# Fitting a helical minibinder to an EthD domain

An exposed patch of aromatic and aliphatic side chains, bordered by charges and a loop, poses a double problem. A binder has to cover the nonpolar surface while finding partners for the polar groups it takes away from water. Here the patch belonged to an EthD domain-containing protein, and the binder was a 92-residue helical minibinder.

Target sequence: MIKMTMLLKRNPKLTQEEFVKHHIEKHGPLFRQIPEAKDHVIRYLQTHPIKEKSAVIGVNDFDGTAELWFDSVDGLDKVLSSDFYKEKVWPDELTFLDHANTLVMLGYQDDIIGDITELK

Starting binder: GEEKLKELKELIEEAENTDPDDYKKMKKALNKIAYFIHDNGAEFLSDDDFQEVYKAMEKIKERLKGKGKLAHAMPLEYILTFLLNQMKKANQ

Predicted complex (target, then binder):
């Protein structure tokens, strides 16, 4: 099992609020429609910035995350190279993401405190 | 017209001059082209300019064969698919 973590920057044509709305209400459901995702995507989460500030940490100016767990790298490749992803999902990303400034990593998950995949 | 063609050719030249092993620069260069095509379409291209643009994009794809990751592959596939669909419509 591997995790893809995306730190998202919004398309500058959108406000933050427009980005968050599109991400949740349009893009999330569209991604769920990928036929290959039911076989290979274990979990898909989005997060969006809170307005409250910490007294102790500063944060970078990202607009949200996409966090996806796949059964394998091969499963990830099947989903993200699928016809549905290429024809529907990635073109939707152009409308609300800034791909050039979005960061992506793939990693293994080690549970240090609690089991994150069991959280609700 | 001519202003859009000039801008598109400059974006393609940037990608052509980018080191294919420089992941960050290549990702940015290819996305600039994909976003330009998404925002402007390709109907402003003459038939000759269209063929020149399509050939240039395929040449860039060939330079990246076996080097491309998702970030490289998606903008290239978007651009080429968009141009192919434009060509099919023009032939109808």
């Amino acid at each position: 099992m591997i995790k893809m973590t995306m730190l998202l920057k919004r398309n500058p044509k959108l406000t933050q609020e427009e980005f968050v709305k599109h991400h949740i209400e349009k893009h999330g459901p569209l991604f769920r429609q990928i036929p290959e995702a039911k076989d290979h995507v274990i979990r898909y989460l989005q997060t969006h910035p809170i307005k409250e500030k910490s007294a102790v940490i500063g944060v970078n100016d990202f607009d949200g995350t996409a966090e996806l767990w796949f059964d394998s790298v091969d499963g990830l490749d099947k989903v993200l190279s699928s016809d549905f992803y290429k024809e529907k999902v990635w073109p939707d990303e152009l409308t609300f993401l800034d791909h050039a400034n979005t960061l992506v990593m793939l990693g293994y998950q080690d549970d240090i405190i609690g089991d994150i995949t069991e959280l609700k | 017209g001519e202003e859009k063609l000039k801008e598109l050719k400059e974006l393609i030249e940037e990608a052509e001059n980018t080191d294919p092993d420089d992941y960050k620069k290549m990702k940015k260069a290819l996305n600039k082209i994909a976003y330009f095509i998404h925002d402007n379409g390709a109907e402003f291209l003459s038939d000759d300019d269209f063929q020149e643009v399509y050939k240039a994009m395929e040449k860039i794809k060939e330079r990246l064969k076996g080097k491309g990751k998702l970030a490289h592959a998606m903008p290239l596939e978007y651009i080429l698919t968009f141009l192919l669909n434009q060509m099919k419509k023009a032939n109808q």

All structures and binding outcomes here were computed from models, and none was measured.

In the starting model, binder helix 4 laid M74, P75 and Y78 against the target's W90, while L70 touched target L80. Helix 2 brought Y35 and H38 to the target's L94, and K27 and K28 to the stretch from H99 to T102. Each design was built from the running best and compared with it.

## Helix 2 and the loop at H99

The first replacement was Y35S. The binder's tyrosine had packed against target L94 and hydrogen-bonded to the backbone of L97 and H99, as well as to the H99 side chain. Compared with the starting binder, the design showed a predicted loss of affinity and was set aside. The model could no longer place it with confidence. Serine keeps a hydroxyl, but probably could neither reach the loop nor cover the leucine.

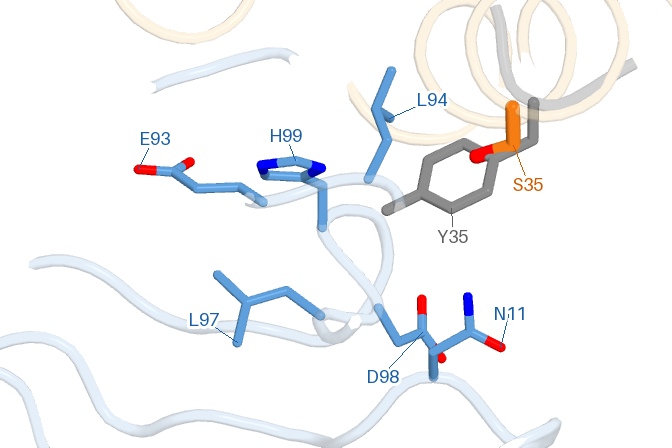
Y35S near target L94, L97 and H99, with the old side chain gray, the new one orange and target residues blue. Here and below, any dashes link polar atoms that lie close in one sampled model; a bond that most other predictions lack is treated as absent in the text.

## Helix 4 and the surface around W90

L76A shortened a helix 4 leucine that had made no consistent contact with the target. The predicted grip tightened greatly, and this became the running best. The alanine made no lasting contact either, but the whole binder shifted. Its A34 now met target L94, H38 reached T95, and M74 moved from Y85 and K86 to S81, while K28 left A100. Removing bulk may have let the helices settle differently against the site.

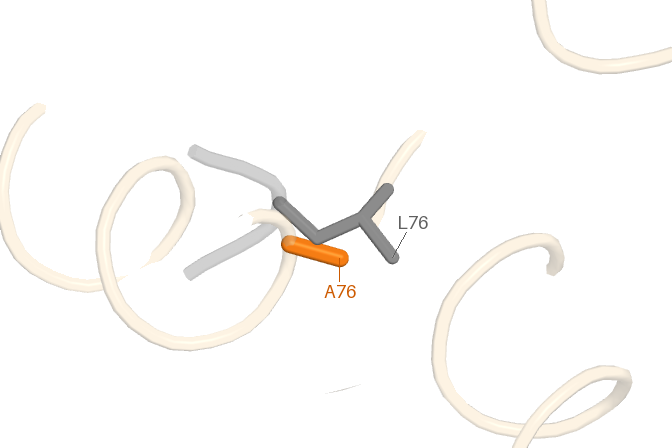
L76A, with no target residue close enough to be drawn.

M74Q put an amide in place of the methionine that now rested on target S81. This lowered predicted affinity sharply and was dropped. The glutamine hydrogen-bonded to target W90 and the L80 backbone, and packed on W90, but the binder moved again. Its Y78 gave up Y85 and its own bond to the L80 backbone in favor of P91 and L94. P75 met W90, and A34 lost L94. The new polar contacts apparently did not repay the rearrangement.

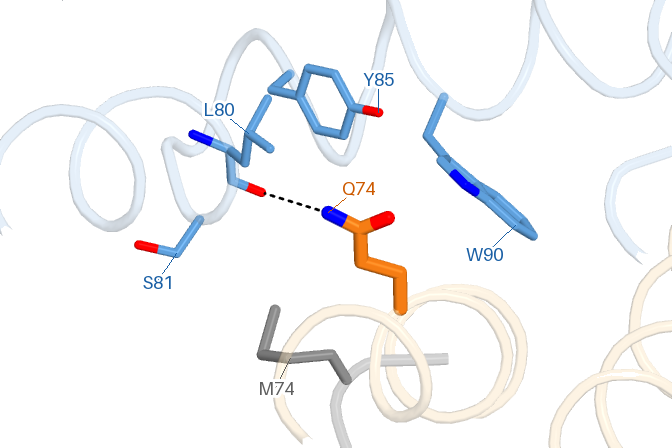
M74Q among target L80, S81, Y85 and W90.

M74T with I79W changed the same methionine, along with an isoleucine that only grazed target W90. Against the running best, the design showed a large loss of predicted affinity, and no reliable binding mode emerged. Threonine is short and β-branched, and tryptophan needs much more room than isoleucine, so either could have upset the fit.

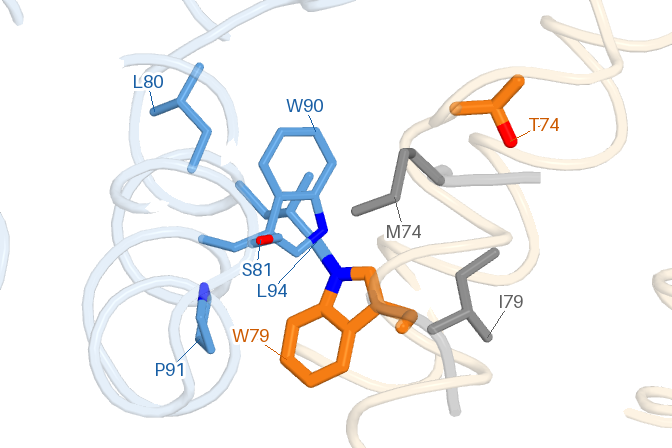
M74T and I79W near target L80, S81, W90, P91 and L94.

E77K with I79T altered a glutamate that formed a salt bridge with target K86, and again the isoleucine at the edge of W90. The modeled grip loosened greatly, leaving the binder's position uncertain. A lysine facing a lysine would turn attraction into repulsion, though the smaller, more polar residue at 79 may also have mattered. Neither of these pairs was kept.

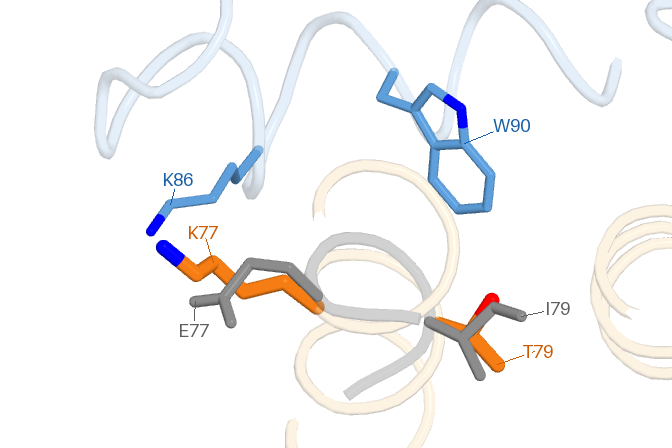
E77K and I79T, overlaid on the earlier design's pose, with target K86 and W90.

## The flanks of helices 2 and 4

N31S trimmed a helix 2 asparagine that brushed target H99 and A100. It raised predicted affinity and joined L76A in the running best. The serine was just as marginal a contact, but the binder's K27 regained hydrogen bonds to the H99 and T102 backbone, while Y35 lost its bond to the H99 side chain. A smaller residue may have let the helix sit more comfortably along the loop.

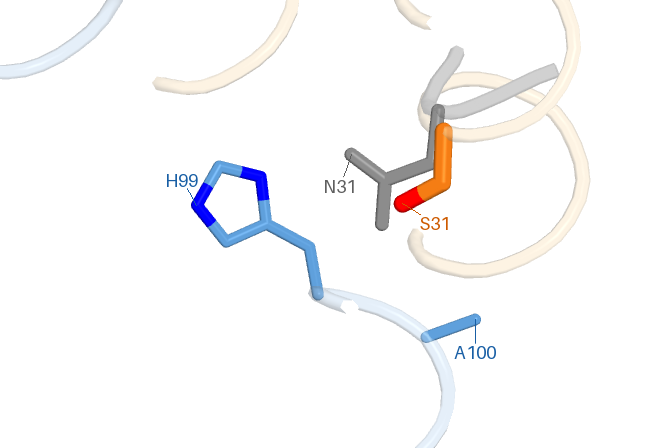
N31S beside target H99 and A100.

E77Y with F82D replaced the partner of target K86 and a phenylalanine that lay across target W90, P91 and L94. Relative to the running best, predicted affinity fell steeply, and the pair was discarded. There was no dependable pose to inspect. Aspartate would be costly to bury against such a nonpolar patch, and tyrosine cannot form a salt bridge, but the design did not separate those effects.

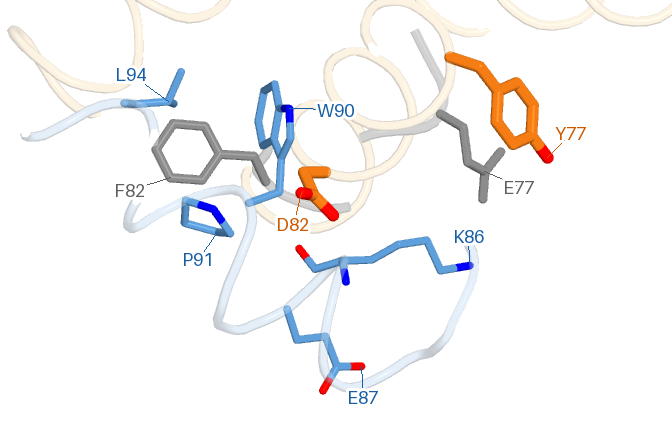
E77Y and F82D, overlaid on the earlier design's pose, with target K86, E87, W90, P91 and L94.

L84K with Q86E put charges at helix 4 positions that had no persistent contact with the target. The predicted grip tightened, and both were carried forward. Neither new side chain engaged the target, although the binder's N85, between them, gained a hydrogen bond to target E87. Lysine and glutamate both suit a solvent-exposed helix, so the benefit may have been indirect.

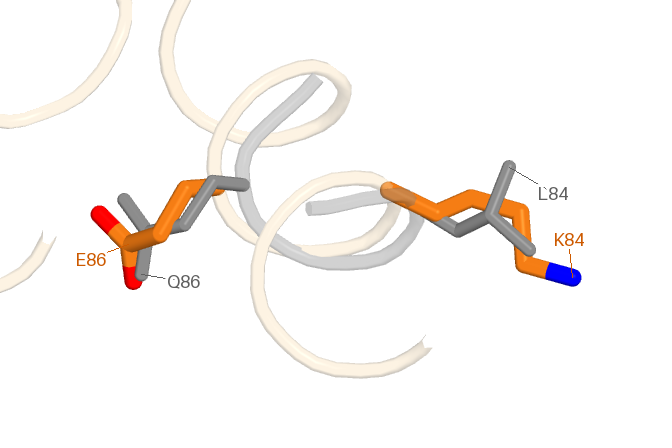
L84K and Q86E, with no target residue near enough to appear.

P75T with N85Q changed a proline that no longer held any regular target contact and the asparagine bonded to target E87. Together they raised predicted affinity, giving a new running best. The threonine stayed clear of the target, while the longer glutamine packed against E87 and hydrogen-bonded to its backbone. That extra reach may have helped, as may the removal of a proline from helix 4, and neither can be credited alone.

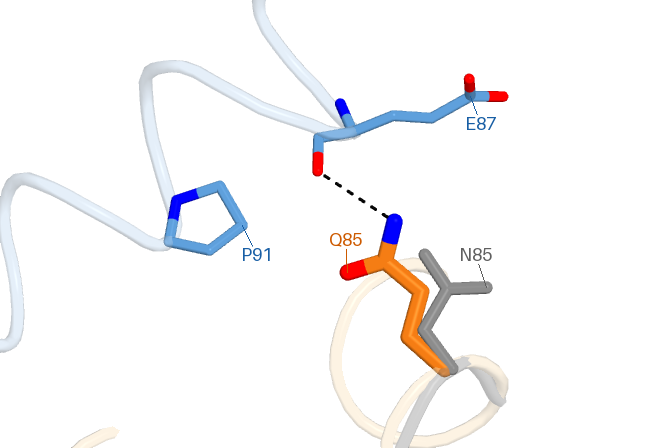
N85Q beside target E87 and P91.

## The ends of the interface, at A100 and E87

K27L replaced the lysine that packed on target A100 and hydrogen-bonded to the H99 and T102 backbone. Compared with the running best, predicted affinity was essentially unchanged, so lysine stayed. Leucine kept the A100 contact without the hydrogen bonds, and the binder's F82 lost touch with W90. Those bonds may have been worth little, since water competes well at the edge of an interface.

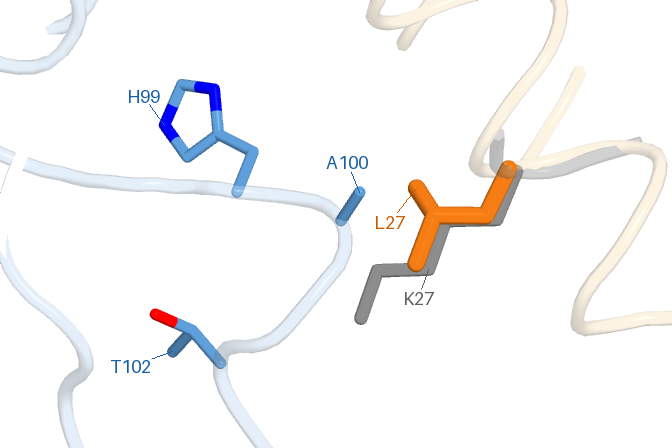
K27L near target H99, A100 and T102.

K27H with H38W changed that lysine again, together with the histidine lying on target L94 and T95. The modeled grip loosened, and the pair was not retained. H27 kept A100 and the bond to the H99 backbone, W38 still covered L94 and T95, and the binder's S31 now packed on A100. However, A34 lost L94 and F82 lost W90. Since position 27 had tolerated leucine, I suspected the bulky indole, though it was not tested alone.

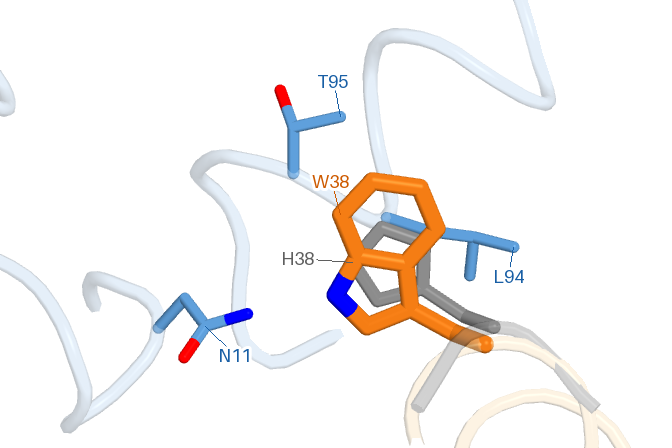
H38W near target N11, L94 and T95.

F50A with Q85L removed a helix 3 phenylalanine with no stable target contact and the glutamine that engaged target E87. This left predicted affinity about where it was, and the running best stood. A50 remained out of contact, and L85 packed on E87 without a hydrogen bond. Packing alone seemed sufficient there, unless the replacements offset each other.

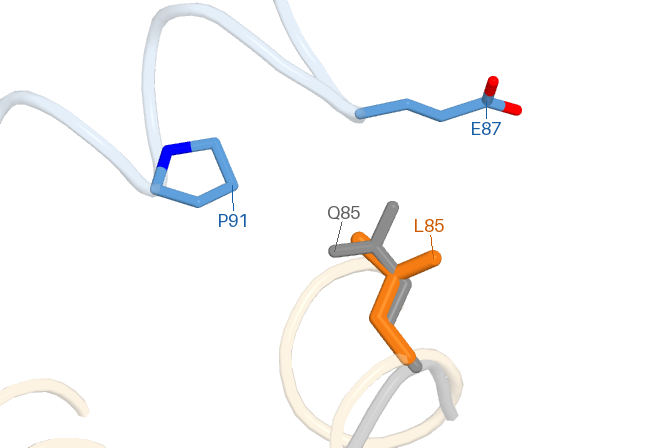
Q85L beside target E87 and P91.

Q85M changed that glutamine by itself, again giving up the amide that bonded to the target's E87 backbone. Next to the running best, the design showed no appreciable change in predicted affinity, and glutamine remained. Methionine packed on E87 much as leucine had, which suggested that nonpolar contact could stand in for the hydrogen bond.

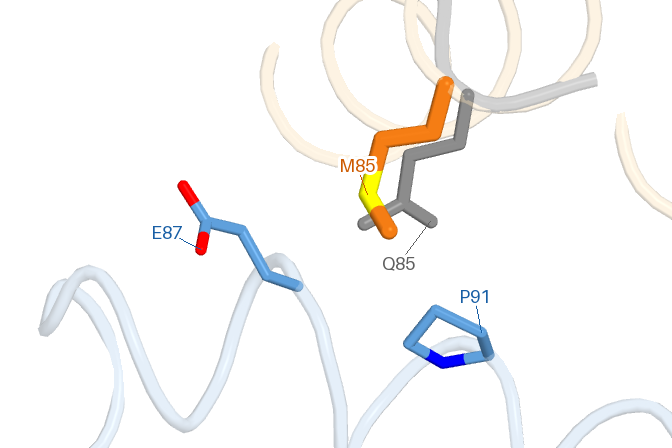
Q85M beside target E87 and P91.

## The aromatic side chains around L94

F82W enlarged the ring that lay over target W90, P91 and L94. The predicted grip loosened, so phenylalanine was kept. Tryptophan touched the same residues, and the contacts did not explain the loss. The larger ring may simply have fitted less well.

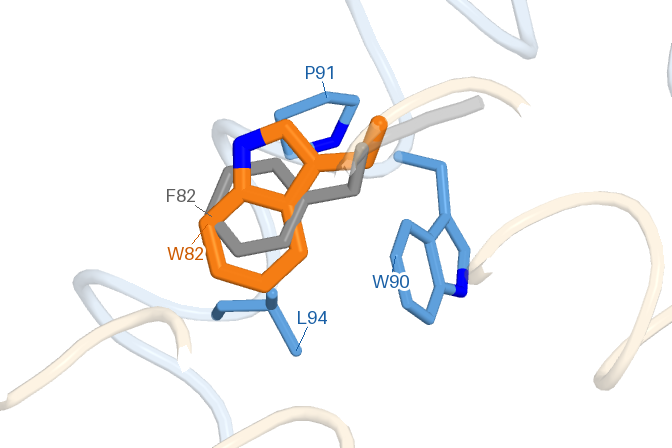
F82W against target W90, P91 and L94.

H38W with Q85E replaced the histidine on target L94 and T95 and the glutamine on target E87. The pair lowered predicted affinity and was set aside. W38 kept the histidine's partners and added K13, but E85 made no sustained contact. Glutamate is an unlikely partner for another glutamate, though the tryptophan, which had appeared in an earlier losing design, could also have contributed.

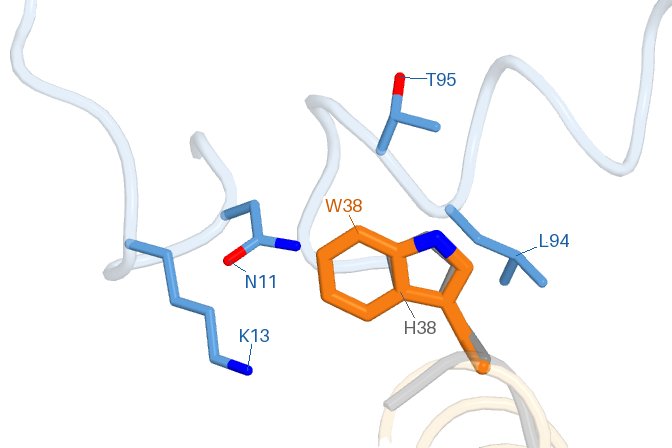
H38W among target N11, K13, L94 and T95.

Y35F with Q85E combined the same change opposite target E87 with removal of the tyrosine hydroxyl. The tyrosine had been packing on target L94 and H99 and bonding to the L97 and H99 backbone. Against the running best, this design showed a predicted loss of affinity and was also dropped. F35 retained only L94, and E85 sat close to the like charge of E87. Lost hydrogen bonds and repulsion were both plausible causes.

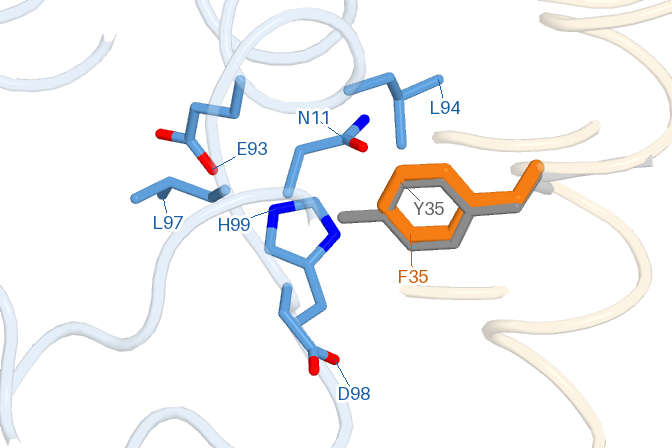
Y35F near target L94, L97, D98 and H99.

## The target's K13 and K86

D39S with E77V removed the binder carboxylates that formed salt bridges with target K13 and K86, respectively. The modeled grip loosened greatly, and the binder had no well-defined position. The charge pairs lay on different binder helices and may have helped to orient them, but their separate worth remained unknown.

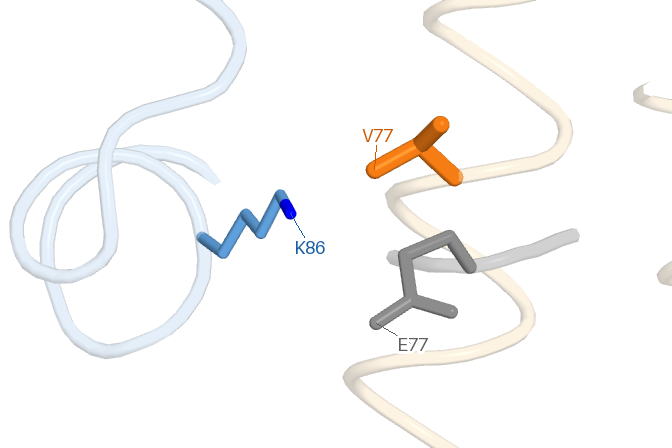
E77V beside target K86.

E77Q with I79R neutralized the partner of target K86 and put a long cation where isoleucine had skimmed target W90. This cut predicted affinity severely, again without a trustworthy pose. Glutamine keeps the shape of glutamate without its charge, and arginine could have disturbed the nonpolar packing nearby. Neither this pair nor the preceding one was carried forward.

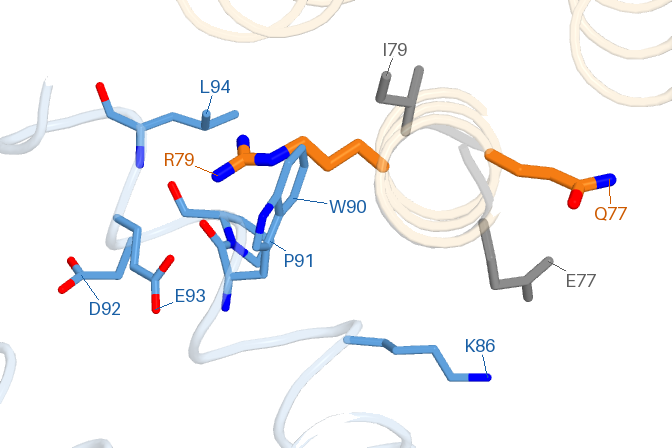
E77Q and I79R, overlaid on the earlier design's pose, with target K86, W90, P91 and L94.

## The whole interface

The best design overall carried N31S, P75T, L76A, L84K, N85Q and Q86E. It was predicted to bind far better than the starting binder, and its interface was modeled with confidence.

Final binder: GEEKLKELKELIEEAENTDPDDYKKMKKALSKIAYFIHDNGAEFLSDDDFQEVYKAMEKIKERLKGKGKLAHAMTAEYILTFLKQEMKKANQ

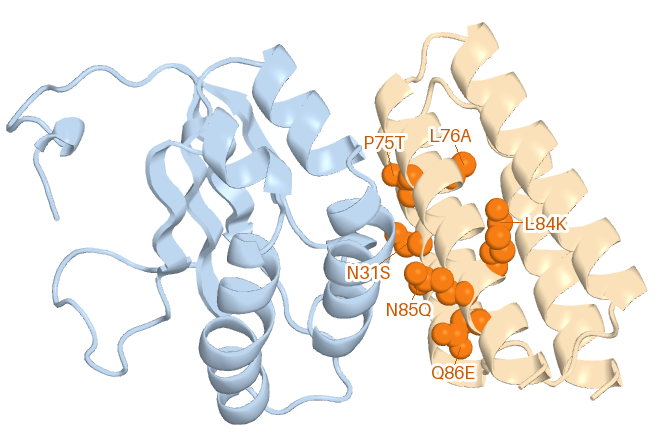
The final complex, with the target pale blue, the binder pale orange and side chains that differ from the start as orange spheres.

The predictions favored close nonpolar coverage of the target's W90, P91 and L94. On the binder, F82 spanned that patch and was preferred to tryptophan, with A34 and H38 alongside. Y78, never itself replaced, packed on target Y85, K86 and W90 and bonded to the L80 backbone. Position 35 appeared to want tyrosine, whose ring covers L94 while its hydroxyl reaches the loop backbone, and position 74 favored methionine over glutamine.

Around the rim, the predictions favored keeping binder E77 opposite target K86 and D39 opposite K13, along with the neighboring I79. Every design that altered them fared far worse, though always with a second replacement. Position 27 accepted lysine or leucine, and position 85 accepted glutamine, methionine or leucine. Glutamate at 85, tryptophan at 38 and aspartate at 82 appeared only in losing pairs and look best avoided.

The models also favored small side chains at binder positions 31 and 76. The one large predicted gain came from alanine at 76, so residues that seat the helices deserve as much attention as those that touch the target.